Q: What surface of the target does the binder cover?

A: The target is a minor tail protein, possibly just one domain of it. The binder, a nanobody, covers a patch of loops and a short helical stretch, rich in aromatic side chains and arginines. All structures and effects on binding described here come from a prediction model, not from laboratory tests.

Q: The target sequence is: MMNEFVWKLEVEYPEGPNYAPPNWEPDDEYIDRFGTDQFWWPTVRRCYLSRSAAVNRANLLESYGARVRLFRSQPLTFEERNFQHTYPPLRSLPGGAE

The starting nanobody is: QVQLVESGGGLVQAGGSLRLSCAVSGRTDDLIFVGWFRQAPGKEREFVAGIQVEPSNTYVADSAKGRFTISRDNAKNSVYLQMDSLKPEDTALYYCAAIDENGDPGINRPSSYSYWGQGTQVTVSS

Numbering runs sequentially along each chain, not by an antibody scheme. What does the first step do, with tyrosine in place of Gln52 and tryptophan in place of Thr58 in CDR2, and lysine in place of Gly106 in CDR3?

A: Predicted binding is weaker, so the starting design remains the current lead. Tyr52 keeps glutamine's contacts with the target's Trp40 and Trp41, and Lys106 adds a hydrogen bond to the target's Asp32 backbone. Trp58, however, loses threonine's backbone bonds to the target's Pro17 and Gln38. Its bulk may displace the strand, though the three swaps cannot be separated.

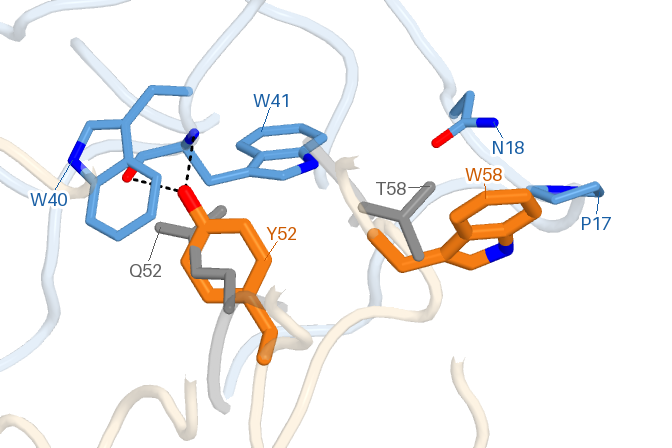
Tryptophan in place of Thr58 and tyrosine in place of Gln52 near the target's Pro17, Asn18, Trp40 and Trp41, with old side chains gray, new ones orange and target residues blue. Each close-up shows one of several predicted models, with close polar atoms joined by dashes; the text follows the consensus of the predictions, so the two can differ.

Q: What about glutamate in place of Asp30 in CDR1, with leucine in place of Thr58?

A: The score is about level, and neither is kept. Glu30 gives up aspartate's salt bridge to the target's Arg46. Leu58 retains both backbone bonds, which may matter more than threonine's hydroxyl.

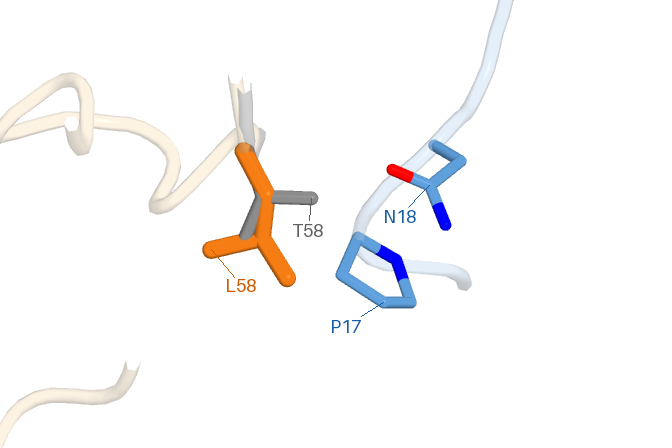
Leucine in place of Thr58, beside the target's Pro17 and Asn18.

Q: And phenylalanine in place of Tyr59 in CDR2, with valine in place of Ile107 in CDR3?

A: Predicted binding hardly moves, so the lead stands. Phe59 loses the hydrogen bond to the target's Phe39 backbone but still lies against Thr36, Gln38 and Trp40. Val107 preserves isoleucine's contacts, including a backbone bond to the target's Phe34.

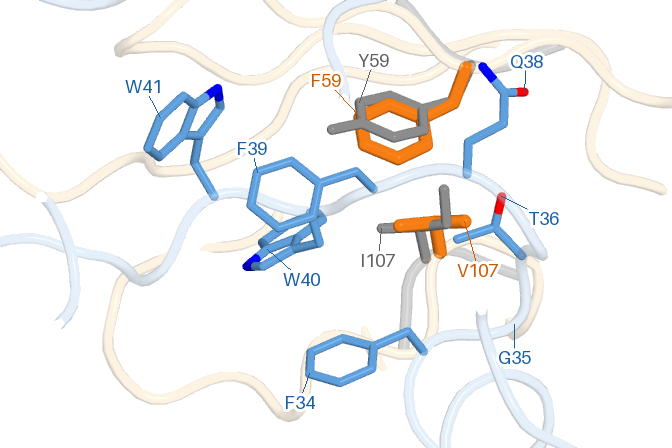
Phenylalanine in place of Tyr59 and valine in place of Ile107, with the target's Phe34, Thr36, Gln38, Phe39 and Trp40.

Q: Alanine in place of Pro55 in CDR2, and asparagine in place of Glu101 in CDR3?

A: Predicted binding is stronger, and this becomes the current lead. Ala55 touches the target's Tyr13 and Trp41 as proline did, while the binder's Asn57 gains contacts with Phe39 and Trp41. Removing the rigid proline may let the loop settle. Asn101 loses a salt bridge to the target's Arg45, so that pairing appears dispensable.

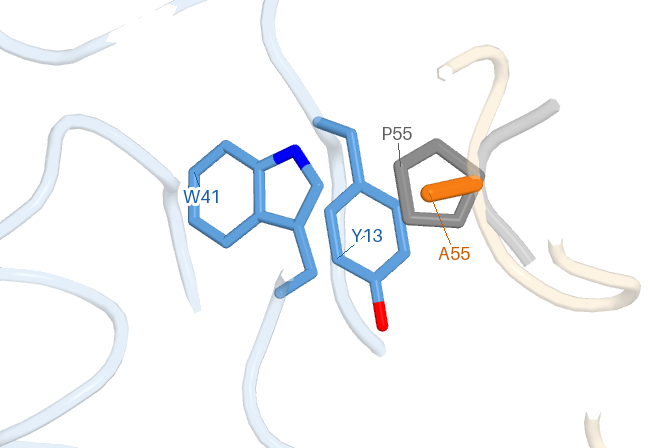
Alanine in place of Pro55, next to the target's Tyr13 and Trp41.

Q: How about histidine in place of Ile32 and isoleucine in place of Val34 in CDR1, plus isoleucine in place of Glu54 in CDR2?

A: This design is inferior by the score and is dropped. The contacts offer little explanation. His32 keeps isoleucine's contact with the target's Thr43 and adds a hydrogen bond to Trp40, and Ile54 meets Tyr13 as glutamate did. The binder's position 34 has no steady target contact either way, although its Asp29 leaves the target's Arg46.

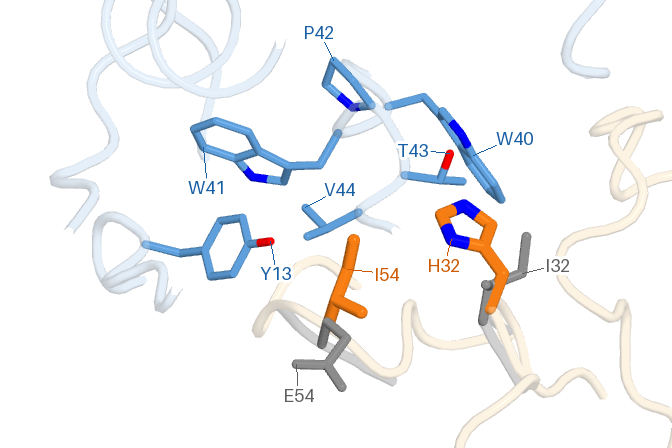
Histidine in place of Ile32 and isoleucine in place of Glu54, with the target's Tyr13, Trp40, Trp41 and Thr43.

Q: Within CDR2, what of valine in place of Gln52, arginine in place of Ser56 and valine in place of Tyr59?

A: Predicted binding is much weaker, and the lead stays. Val52 no longer reaches the target's Trp41, Val59 loses Phe39 and Trp40, and Arg56, like serine, only grazes Pro17. The valines are probably too short to cover this aromatic patch.

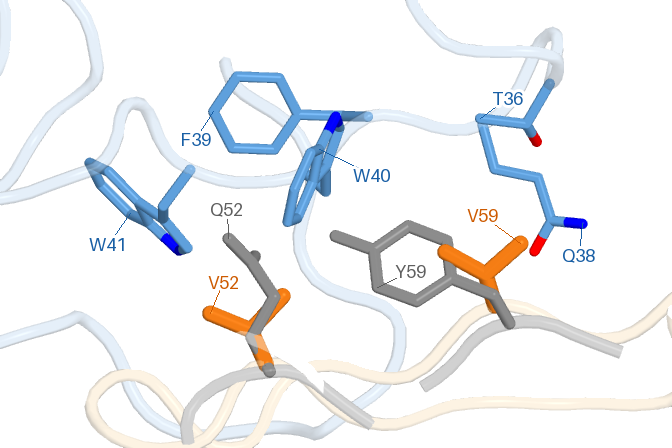
Valine in place of both Tyr59 and Gln52, facing the target's Thr36, Gln38, Phe39, Trp40 and Trp41.

Q: Tyrosine in place of Asp30, isoleucine in place of Thr58 and, in CDR3, serine in place of Arg109?

A: By the score it is roughly a tie, and none carries forward. Tyr30 rests against the target's Arg46 without a salt bridge, and Ile58 keeps threonine's backbone bonds. Ser109 loses arginine's hydrogen bonds to the target's Asp32 and Arg33 backbone. These polar contacts seem to contribute little.

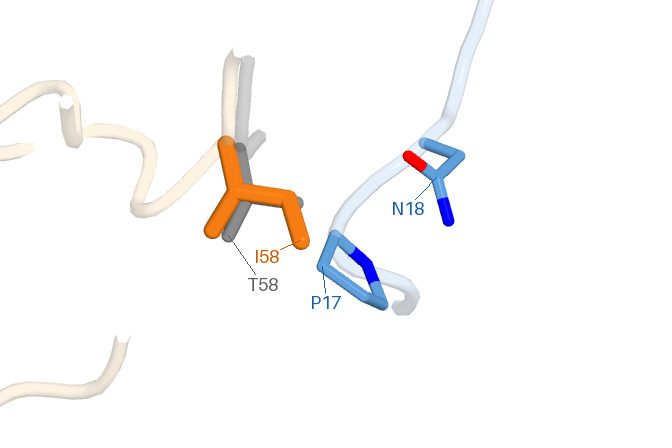
Isoleucine in place of Thr58, beside the target's Pro17 and Asn18.

Q: What happens with proline in place of Glu54 and leucine in place of Gly106?

A: The design is far inferior by the score and is set aside. Pro54 still touches the target's Tyr13. Leu106 leans on the target's Phe34 but loses glycine's backbone bond to Arg33, and the binder's Asn108 and Arg109 each shed a contact. Either swap could restrict the shape its loop needs.

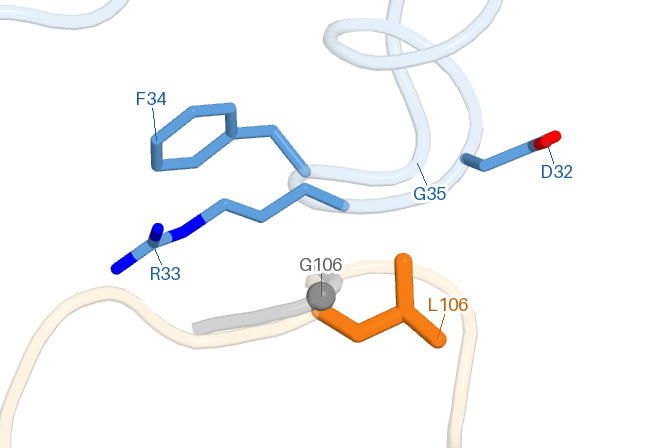
Leucine in place of Gly106, near the target's Asp32, Arg33, Phe34 and Gly35.

Q: And methionine in place of Gln52, with threonine in place of Ser56?

A: This step is superior by the score and gives a new lead. Met52 gives up a hydrogen bond but stays against the target's Trp40 and Trp41, where a long, flexible, nonpolar chain plausibly fits well. Thr56 bonds to the target's Pro14 and Gly16 backbone, where serine had only a glancing contact. The binder's Asn57 also gains a hydrogen bond to Trp41.

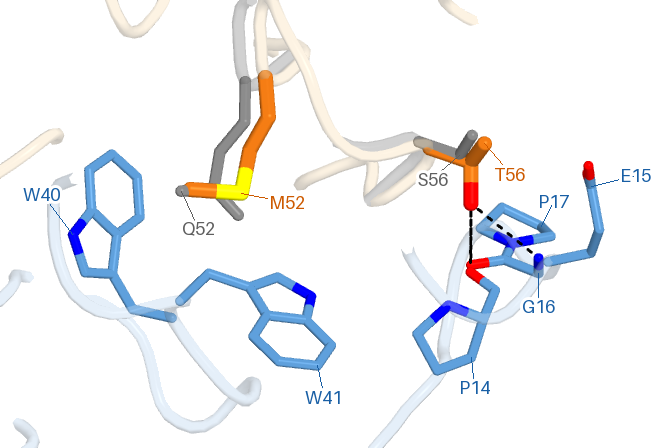
Methionine in place of Gln52 and threonine in place of Ser56, with the target's Pro14, Gly16, Trp40 and Trp41.

Q: On that lead, what about histidine in place of Ile32, isoleucine in place of Glu54 and serine in place of Thr56?

A: Predicted binding is essentially unchanged, so none is adopted. His32 contacts the target's Trp40, Trp41 and Thr43 and bonds to the Trp41 backbone, much more than isoleucine managed. Ile54 picks up Trp41 as the binder's Ala55 loses it, and Ser56 keeps only the Gly16 bond. Gains and losses may cancel.

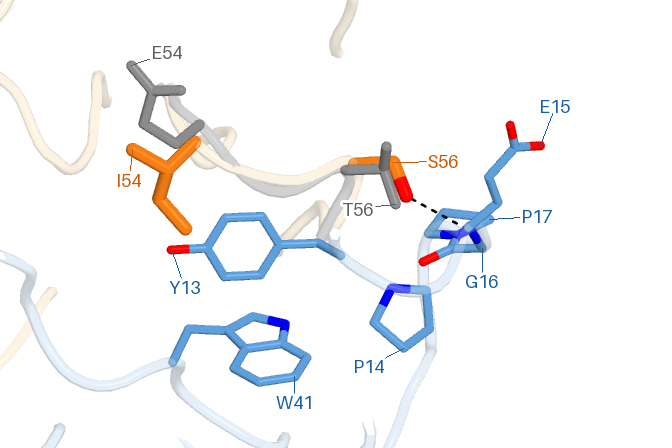
Serine in place of Thr56 and isoleucine in place of Glu54, with the target's Tyr13, Pro14, Gly16 and Trp41.

Q: Phenylalanine in place of Tyr59, with asparagine in place of Asp104 and serine in place of Pro105 in CDR3?

A: The score stays about the same, and so does the lead. Phe59 again preserves the ring's packing without the hydroxyl. Position 104 has no steady contact before or after, and Ser105 loses proline's contact with the target's Phe34 at no evident cost.

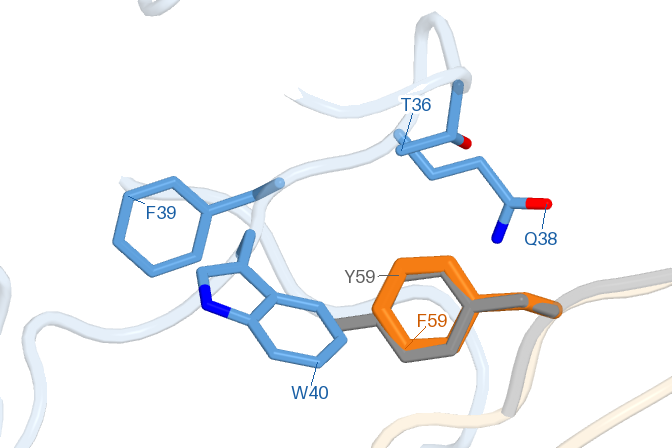
Phenylalanine in place of Tyr59, against the target's Thr36, Gln38, Phe39 and Trp40.

Q: What about just histidine in place of Ile32 and isoleucine in place of Glu54?

A: Predicted binding is comparable, and the pair is not kept. Both make the contacts they made alongside Ser56, so serine versus threonine there seems unimportant. The earlier setback with this pair may trace to the binder's Ile34, though that step began from a different lead.

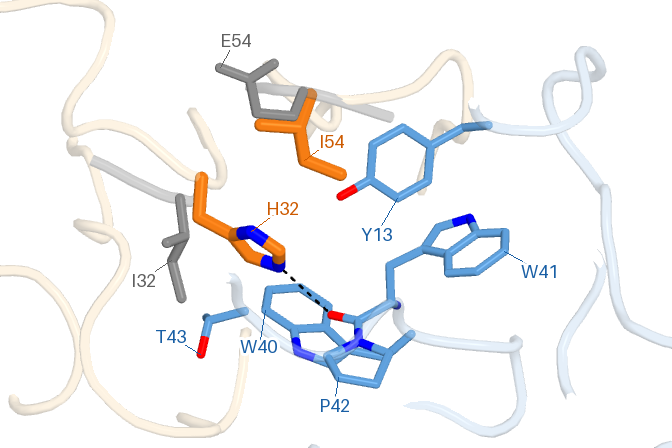
Histidine in place of Ile32 and isoleucine in place of Glu54, with the target's Tyr13, Trp40, Trp41 and Thr43.

Q: Histidine in place of Asn57 and asparagine in place of Tyr59, both in CDR2?

A: Much weaker binding is predicted, leaving the lead intact. His57 trades asparagine's hydrogen bonds to the target's Tyr19 backbone and Trp41 for packing and a bond to the Phe39 backbone. Asn59 keeps only Gln38 of tyrosine's partners. Losing the ring is a likely cause, though histidine may contribute.

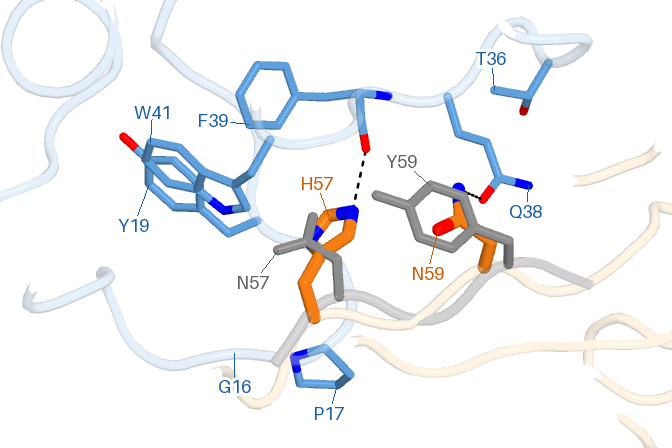
Histidine in place of Asn57 and asparagine in place of Tyr59, with the target's Tyr19, Gln38, Phe39 and Trp41.

Q: And aspartate in place of Asn57, with serine in place of Asn108 in CDR3?

A: The design is far inferior by the score and is discarded. The model cannot place it reliably, so its contacts are unknown. In the lead, Asn108 touches the target's Gly35 and Asn57 bonds to the Tyr19 backbone. Aspartate lacks asparagine's hydrogen-bond donor and adds a charge, which might explain the drop.

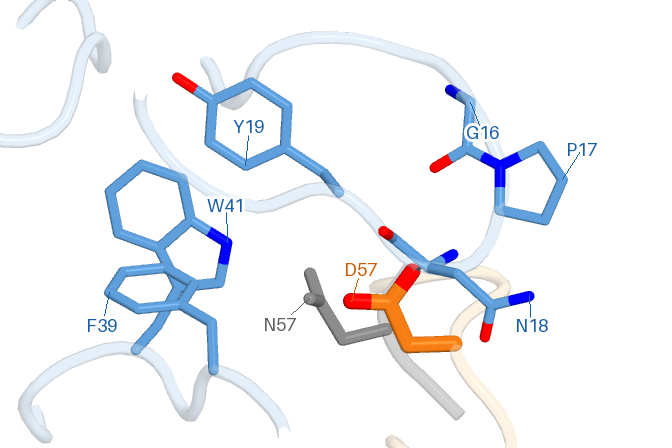
Aspartate in place of Asn57, with the target's Tyr19, Phe39 and Trp41.

Q: Methionine in place of Ala55, and serine in place of Tyr59?

A: Predicted binding is far weaker, and the lead holds. Again there is no trustworthy arrangement to inspect. Serine could hardly span tyrosine's surface from the target's Thr36 to Trp40, and methionine may crowd alanine's site by Tyr13 and Trp41.

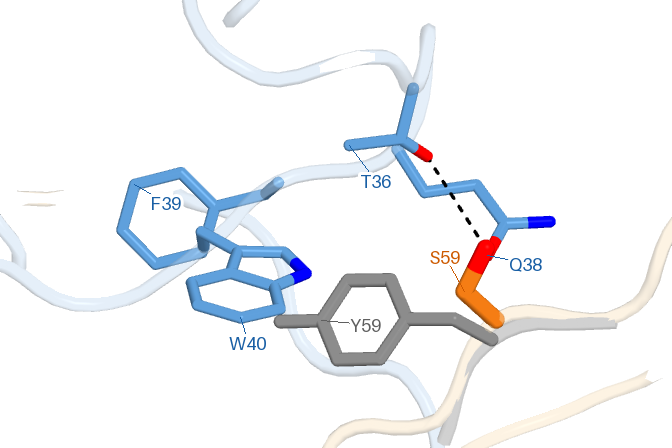
Serine in place of Tyr59, with the target's Thr36, Gln38, Phe39 and Trp40.

Q: What about histidine in place of Ile32, serine in place of Thr56 and, in CDR3, aspartate in place of Asn102?

A: Predicted binding is stronger, and this takes over as the current lead. Asp102 forms a salt bridge with the target's Arg45, where asparagine had no steady contact. His32 again meets the target's Trp40, Trp41 and Thr43, and Ser56 bonds to Gly16. Those two swaps gave a tie alongside Ile54, so the gain may come from the new salt bridge, from keeping Glu54, or both.

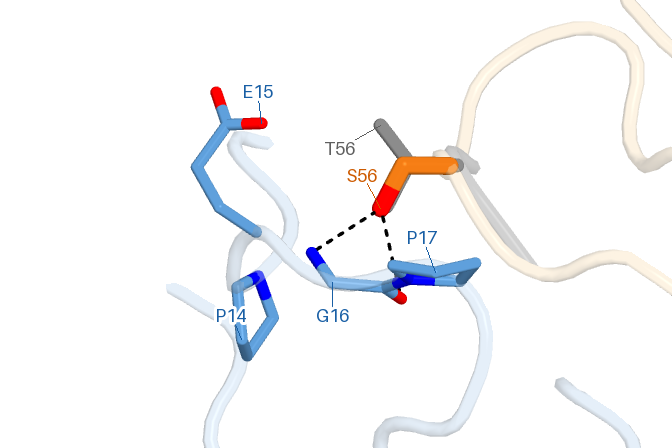
Serine in place of Thr56, along the target's Pro14, Glu15, Gly16 and Pro17.

Q: Which design is best overall?

A: That one, which is far superior to the start by the score and has a confidently predicted interface. It carries His32, Met52, Ala55, Asn101 and Asp102, with position 56 back to serine.

Its sequence is: QVQLVESGGGLVQAGGSLRLSCAVSGRTDDLHFVGWFRQAPGKEREFVAGIMVEASNTYVADSAKGRFTISRDNAKNSVYLQMDSLKPEDTALYYCAAIDNDGDPGINRPSSYSYWGQGTQVTVSS

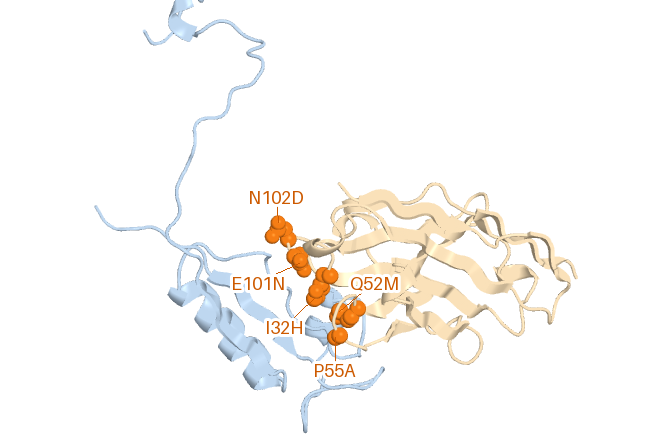
The whole final complex, with the target pale blue, the binder pale orange and side chains that differ from the start as orange spheres.

Q: So what does this target want from a binder?

A: The predictions favor covering the target's Trp40 and Trp41, here with the binder's His32, Phe33, Met52, a small Ala55 and Ile107. They favor an aromatic ring at binder position 59, hydroxyl optional, and asparagine at 57 for hydrogen bonding. Positions 58 and 107 supply backbone bonds and accept modest aliphatic side chains. Aspartate at 102 complements the target's Arg45, while the charges at 30 and 109 seem optional.

The predictions disfavor designs with small residues at 59, valine at 52, replacements for Asn57, tryptophan at 58, proline at 54 or large side chains in place of Gly106. Every step combined swaps, so these single-position preferences remain inferences.